# Editing a minibinder against a DUF4625 domain-containing protein

The starting design is a 70-residue minibinder that rests two strands and a helix against a DUF4625 domain-containing protein from a Saprospiraceae bacterium. Every structure and outcome here is computed, not measured.

Target sequence: MRKLIPVVITLMYFLACKPATDISVVPDIEFIGMNKDTVDQNVKQNDSIFILLRFKDGDGDIGFDNNDANIFIEDLRDGYVIKYASPVIPGGESLSDVSGTIQLLINTQFNVCCKYASGQQPCTPALGDQLYDKMRYRIHLVDRAGNESNRVETSEITIRCN

Starting binder sequence: DDEEETERYRLRRVRNDDGDVIGYNFEYPNGSRAAVLRDANGEPVGMLALADVDPDEVDEAIRTAIEEAQ

Binder strand 5 pairs with a target strand: V45, M47 and A49 make backbone hydrogen bonds to target L105, Q103 and T101. Binder strand 4 runs along target A85 to P87, while the helix covers target F50, L52 and R54. Each variant edits the current lead, meaning the best binder so far.

## L37->R

Q: Binder L37, in strand 4, packs against target I71 and S86. Does arginine here strengthen or weaken the predicted complex?

A: It weakens it greatly, leaving no reliable placement for the binder. A long, charged side chain probably cannot replace leucine against the nonpolar target I71.

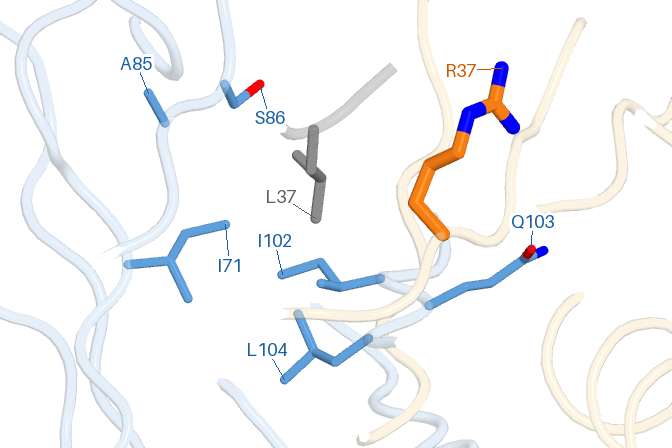
L37->R is overlaid on the earlier pose near target I71 and S86, with the old side chain gray, the new one orange and target residues blue. In every panel, a dashed line is a polar contact in that particular model; the discussion ignores those that don't recur across predictions.

## Y24->F/A49->L

Q: Binder Y24, in strand 3, touches target F50 and Q103 and hydrogen-bonds to the latter. Binder A49 pairs with the backbone of target T101. How does this variant stack up against the current lead on predicted binding?

A: Behind it. L49 keeps the backbone bond, but F24 has no lasting target contact, and the salt bridge from binder D59 to target R54 disappears. The missing hydroxyl, the bulkier leucine or both could be responsible.

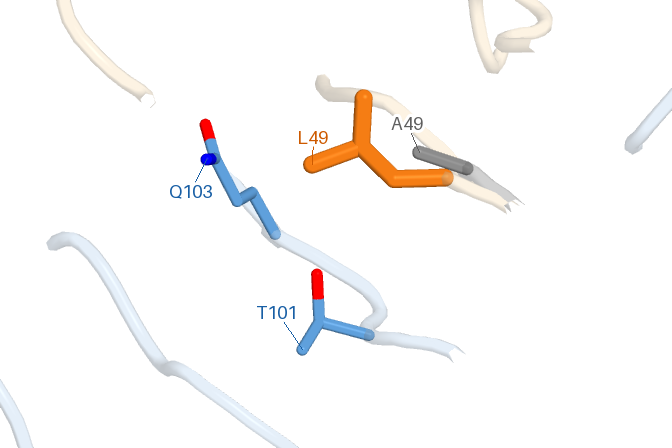
A49->L is shown beside target T101 and Q103.

## L37->R/I66->E

Q: Binder L37 rests on target I71 and S86, and binder I66, in the helix, on target G33 and L52. True or false: putting charges at both positions strengthens predicted binding.

A: False; predicted binding gets much weaker, and the pose becomes uncertain. L37->R does this alone, so the effect of glutamate cannot be separated out.

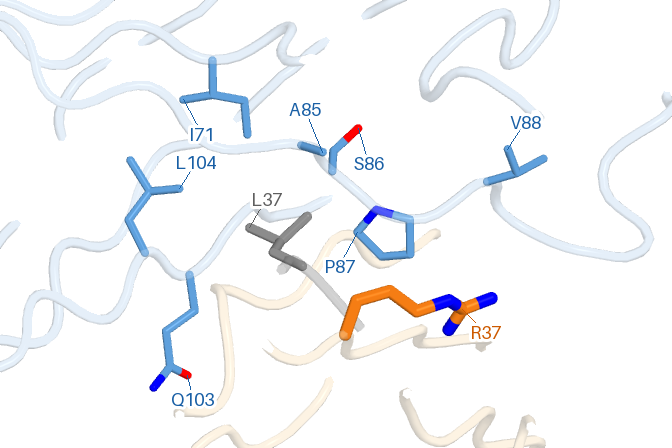
L37->R is shown with target I71, S86 and P87.

## Y24->D

Q: The ring of binder Y24 lies against target F50 and Q103. Does aspartate in its place strengthen or weaken the modelled complex?

A: It weakens it severely, and no trustworthy arrangement emerges. Aspartate likely costs the ring's packing and brings charge near target F50. Since the phenylalanine variant also falls behind, a ring alone may not suffice in this pose.

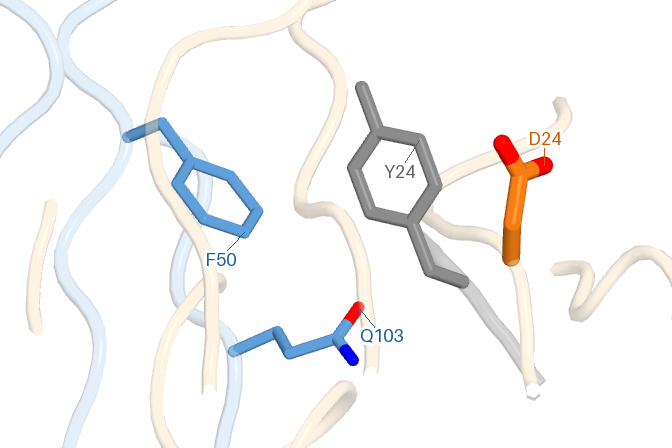
Y24->D is overlaid on the earlier pose beside target F50 and Q103.

## G46->D/A51->F

Q: Binder G46, in strand 5, grazes target Q103, and A51, in the following loop, hydrogen-bonds through its backbone to target S99. How does this variant compare with the current lead on predicted binding?

A: Far behind it, with no dependable pose. Either larger side chain might disturb the strand pairing, but neither is tested alone.

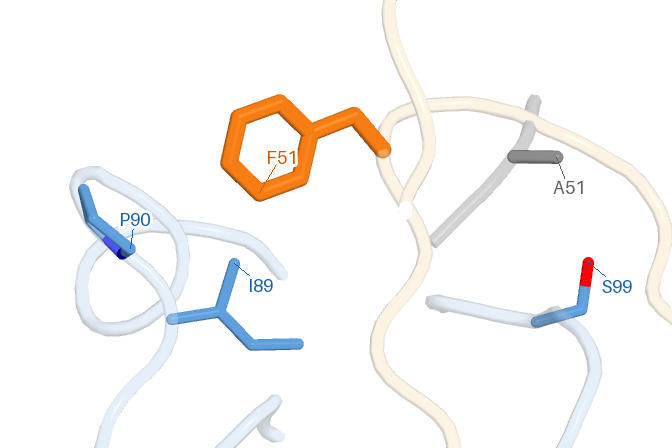
A51->F is overlaid on the earlier pose near target I89, P90 and S99.

## V58->L

Q: Binder V58, in the helix, only brushes target R54. True or false: leucine here strengthens predicted binding.

A: True, predicted binding improves, and this variant becomes the current lead. L58 packs against target G100 and T101, although binder Y24 stops packing against target Q103. Leucine's extra reach probably lets the helix touch the same target strand that binder strand 5 holds.

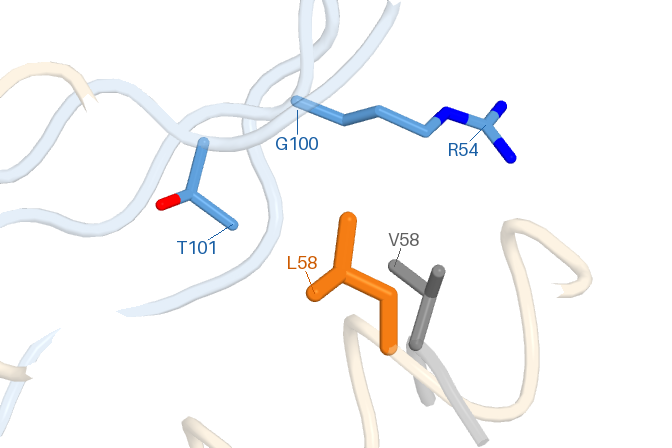
V58->L is shown with target R54, G100 and T101.

## D59->T

Q: Binder D59, in the helix, touches target I32 and forms a salt bridge with target R54. Does threonine strengthen or weaken the predicted complex?

A: It strengthens it, and the edit is carried forward. T59 packs against target F50 and hydrogen-bonds to target Q103. Binder P55, L58 and I62 gain contacts with target L52, Q103 and F50 respectively, while binder Y24 lets go of target F50 and Q103.

The helix appears to shift into the area Y24 occupied. A small, neutral side chain with both a methyl and a hydroxyl plausibly suits this pairing of an aromatic ring and an amide.

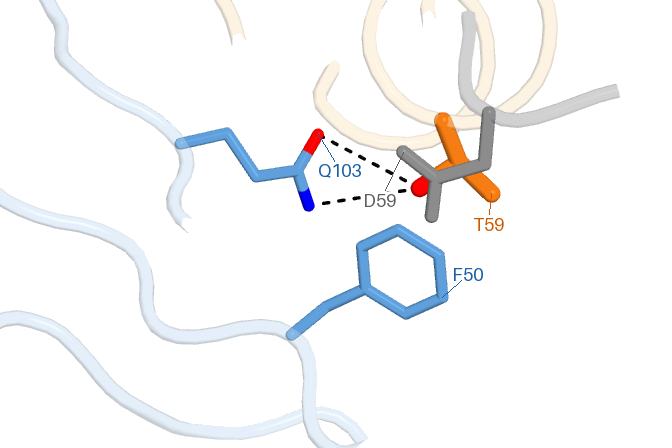
D59->T is shown near target F50 and Q103, with the old binder overlaid on the new pose.

## M47->L

Q: Binder M47, in strand 5, pairs with the backbone of target Q103. How does the leucine variant stack up against the current lead on computed binding?

A: Behind it. L47 keeps the bond and adds packing against target Q103, but binder P55, L58 and T59 lose their packing with target L52, Q103 and F50. Branched leucine may crowd the helix where flexible methionine makes room.

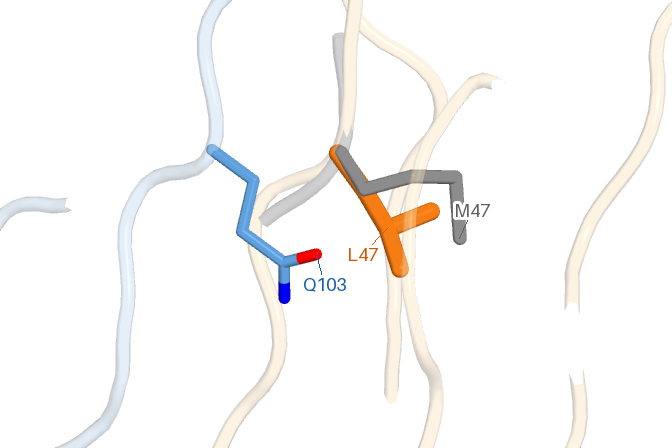
M47->L is shown beside target Q103.

## I62->R

Q: Binder I62, in the helix, now sits against target F50, Q103 and L105. True or false: arginine here strengthens predicted binding.

A: False; predicted binding gets weaker. Of those partners R62 keeps only F50, and binder P55, L58 and T59 each lose a contact. This largely nonpolar patch seems to favor a compact hydrophobic side chain over a long, charged one.

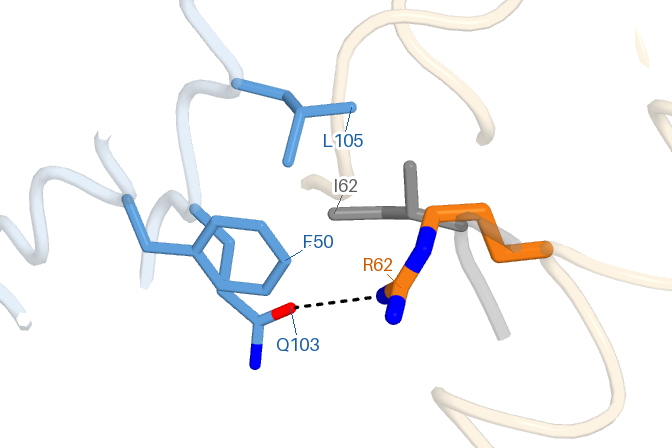
I62->R is shown with target F50, Q103 and L105.

## G23->H/N25->F

Q: In binder strand 3, G23 has no consistent target contact and N25 touches target P90. Do these edits strengthen or weaken the modelled complex?

A: They strengthen it, and both join the current lead. H23 meets target P87, and F25 covers target P87, I89 and P90, while binder L48 loses touch with I89. Aromatic rings often pack well against proline, which may explain the gain, though neither edit can be credited alone.

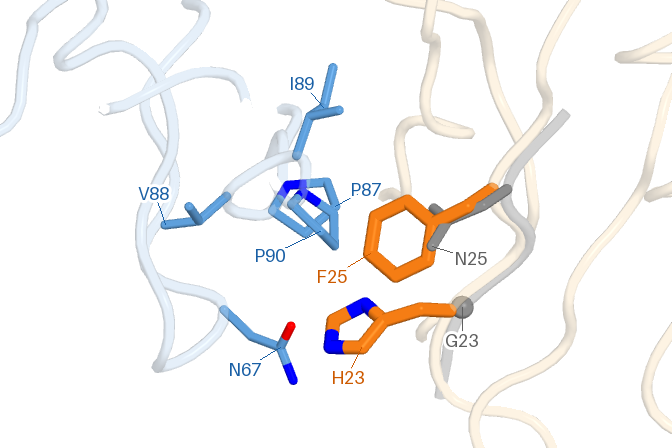
G23->H/N25->F is shown near target P87, I89 and P90.

## A49->G/P55->D

Q: Binder A49 pairs with target T101, and binder P55, in the helix, rests on target L52. Where does this variant stand against the current lead on predicted binding?

A: Far behind it. Both positions keep their contacts, but binder L50 leaves target V98, A51 loses a hydrogen bond to target T101, and T59 leaves target F50. Glycine may loosen the strand, or aspartate may sit poorly against the nonpolar target L52.

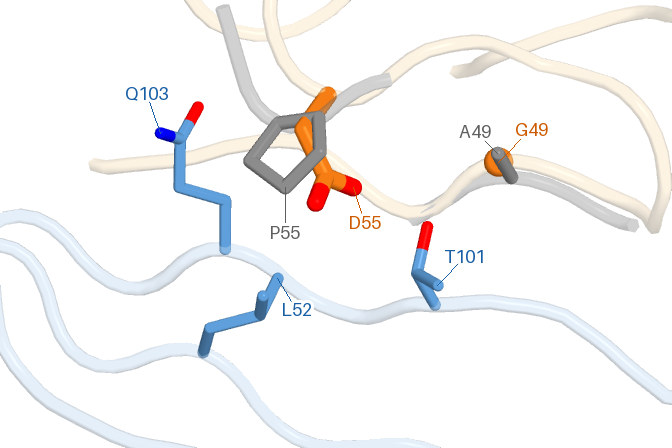
A49->G/P55->D is shown with target L52, T101 and Q103.

## L58->T

Q: Binder L58 packs against target T101 and Q103. True or false: threonine here strengthens predicted binding.

A: False; predicted binding is essentially unchanged, and leucine stays. T58 hydrogen-bonds to target Q103, perhaps offsetting the lost packing. Leucine's reach and threonine's hydroxyl may be alternative ways to engage this target strand.

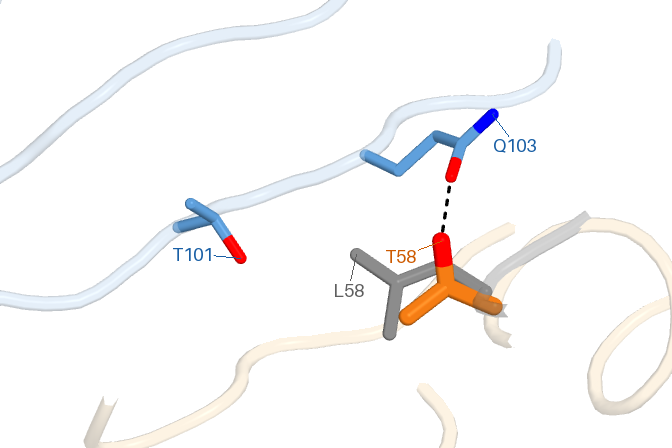
L58->T is shown beside target T101 and Q103.

## V36->F

Q: Binder V36, in strand 4, makes only glancing contact with target A85 and P87. Does phenylalanine strengthen or weaken the predicted complex?

A: It weakens it sharply. F36 remains just as peripheral, while binder A51 and L58 lose their contacts with target T101. The contacts at the edited position do not explain so large a drop.

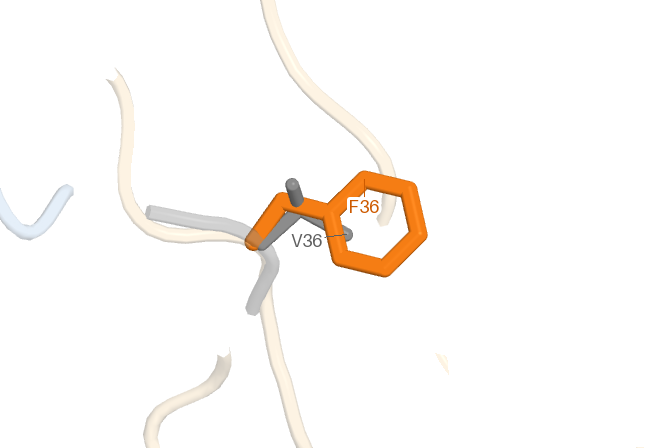
V36->F is shown with no target residue close enough to draw.

## A49->V

Q: Binder A49 holds target T101 through a backbone hydrogen bond. How does the valine variant stack up against the current lead on modelled binding?

A: Far behind it. That bond survives, but binder A51, P55 and I62 lose contacts with target T101, L52 and F50. New packing against target F55 and I89 does not compensate. The added bulk may displace the binder's loop and helix.

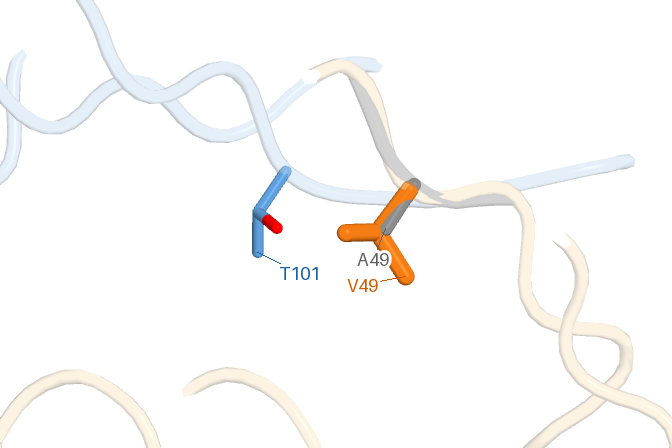
A49->V is shown beside target T101.

## A35->T/L37->V

Q: In strand 4, binder A35 touches target P87 and I89, and L37 touches target I71 and S86. True or false: these edits strengthen predicted binding.

A: False; predicted binding gets weaker. T35 keeps its partners, V37 trades target S86 for Y84, and binder F25 loses target P87. Threonine might crowd that ring, or valine might fill leucine's space less well.

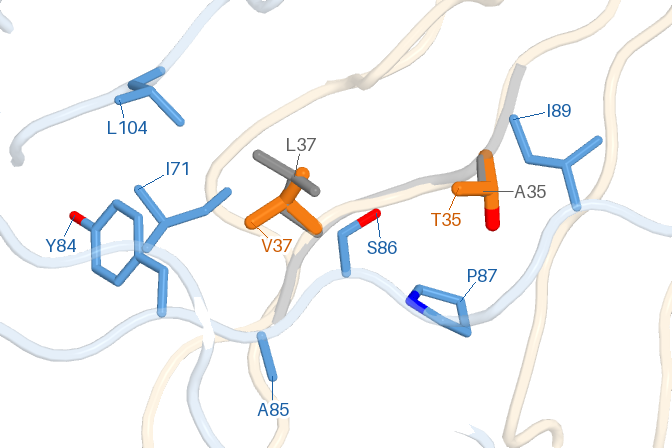
A35->T/L37->V is shown with target I71, Y84, S86, P87 and I89.

## A49->H

Q: Binder A49 pairs with target T101 along strand 5. Does histidine here strengthen or weaken the computed complex?

A: It weakens it greatly. The backbone bond again persists, but binder I62 comes away from target F50 and L105. Every variant that replaces this alanine falls behind, which suggests that its small side chain helps seat the helix.

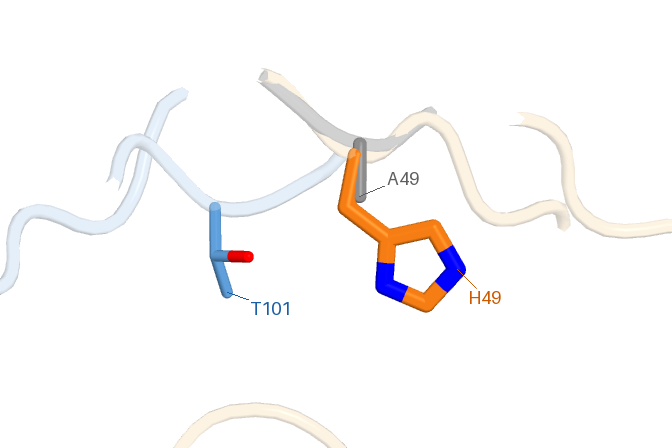
A49->H is shown beside target T101.

## D39->W/V45->I

Q: Binder D39, in a loop, and V45, in strand 5, both touch target Y84, and V45 also pairs with target L105. How does this variant compare with the current lead on predicted binding?

A: Far behind it. Those contacts remain and W39 adds target I82, yet binder A51 and L58 lose target T101, and I62 loses target Q103. Extra bulk from either edit may tilt the binder away from those residues.

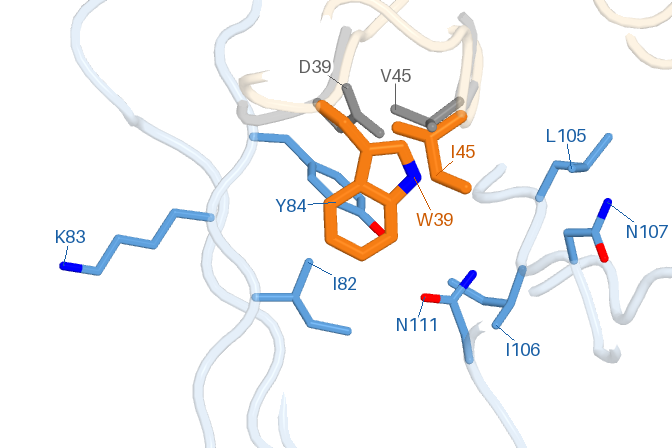
D39->W/V45->I is shown near target I82, Y84 and L105.

## G23->H/N25->F/V58->L/D59->T

The best design overall carries these four edits. Its predicted binding is far better than the starting design's, and its interface is modelled with confidence.

Final binder sequence: DDEEETERYRLRRVRNDDGDVIHYFFEYPNGSRAAVLRDANGEPVGMLALADVDPDELTEAIRTAIEEAQ

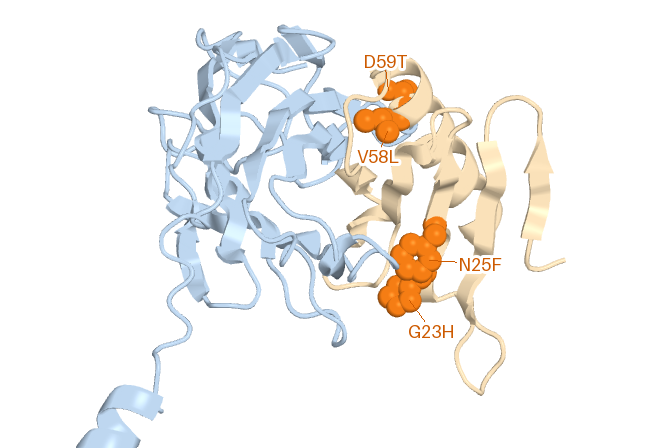
The whole final complex shows the target in pale blue, the binder in pale orange and the side chains that differ from the start as orange spheres.

## What this target wants from a binder

The predictions favor a framework of backbone hydrogen bonds, from binder V45, M47 and A49 to target L105, Q103 and T101, and from binder R38 to target A85. Nonpolar side chains surround it, with binder L37 against target I71, L48 against target F55 and I102, and L50 against target I89, L95 and V98.

They also favor rings at binder positions 23 and 25, tested together, over target P87 to P90. In the binder helix, they prefer leucine or threonine at 58 to reach target Q103, a small hydrogen-bonding threonine at 59, and a hydrophobic residue at 62 against target F50 and L105.

The predictions argue against arginine at binder 37 or 62, phenylalanine at 36, leucine at 47, replacing alanine at 49, enlarging 39 and 45 together and, in the starting pose, aspartate at 24. A new local contact is no guarantee of better predicted binding, especially when the helix loses contacts in exchange.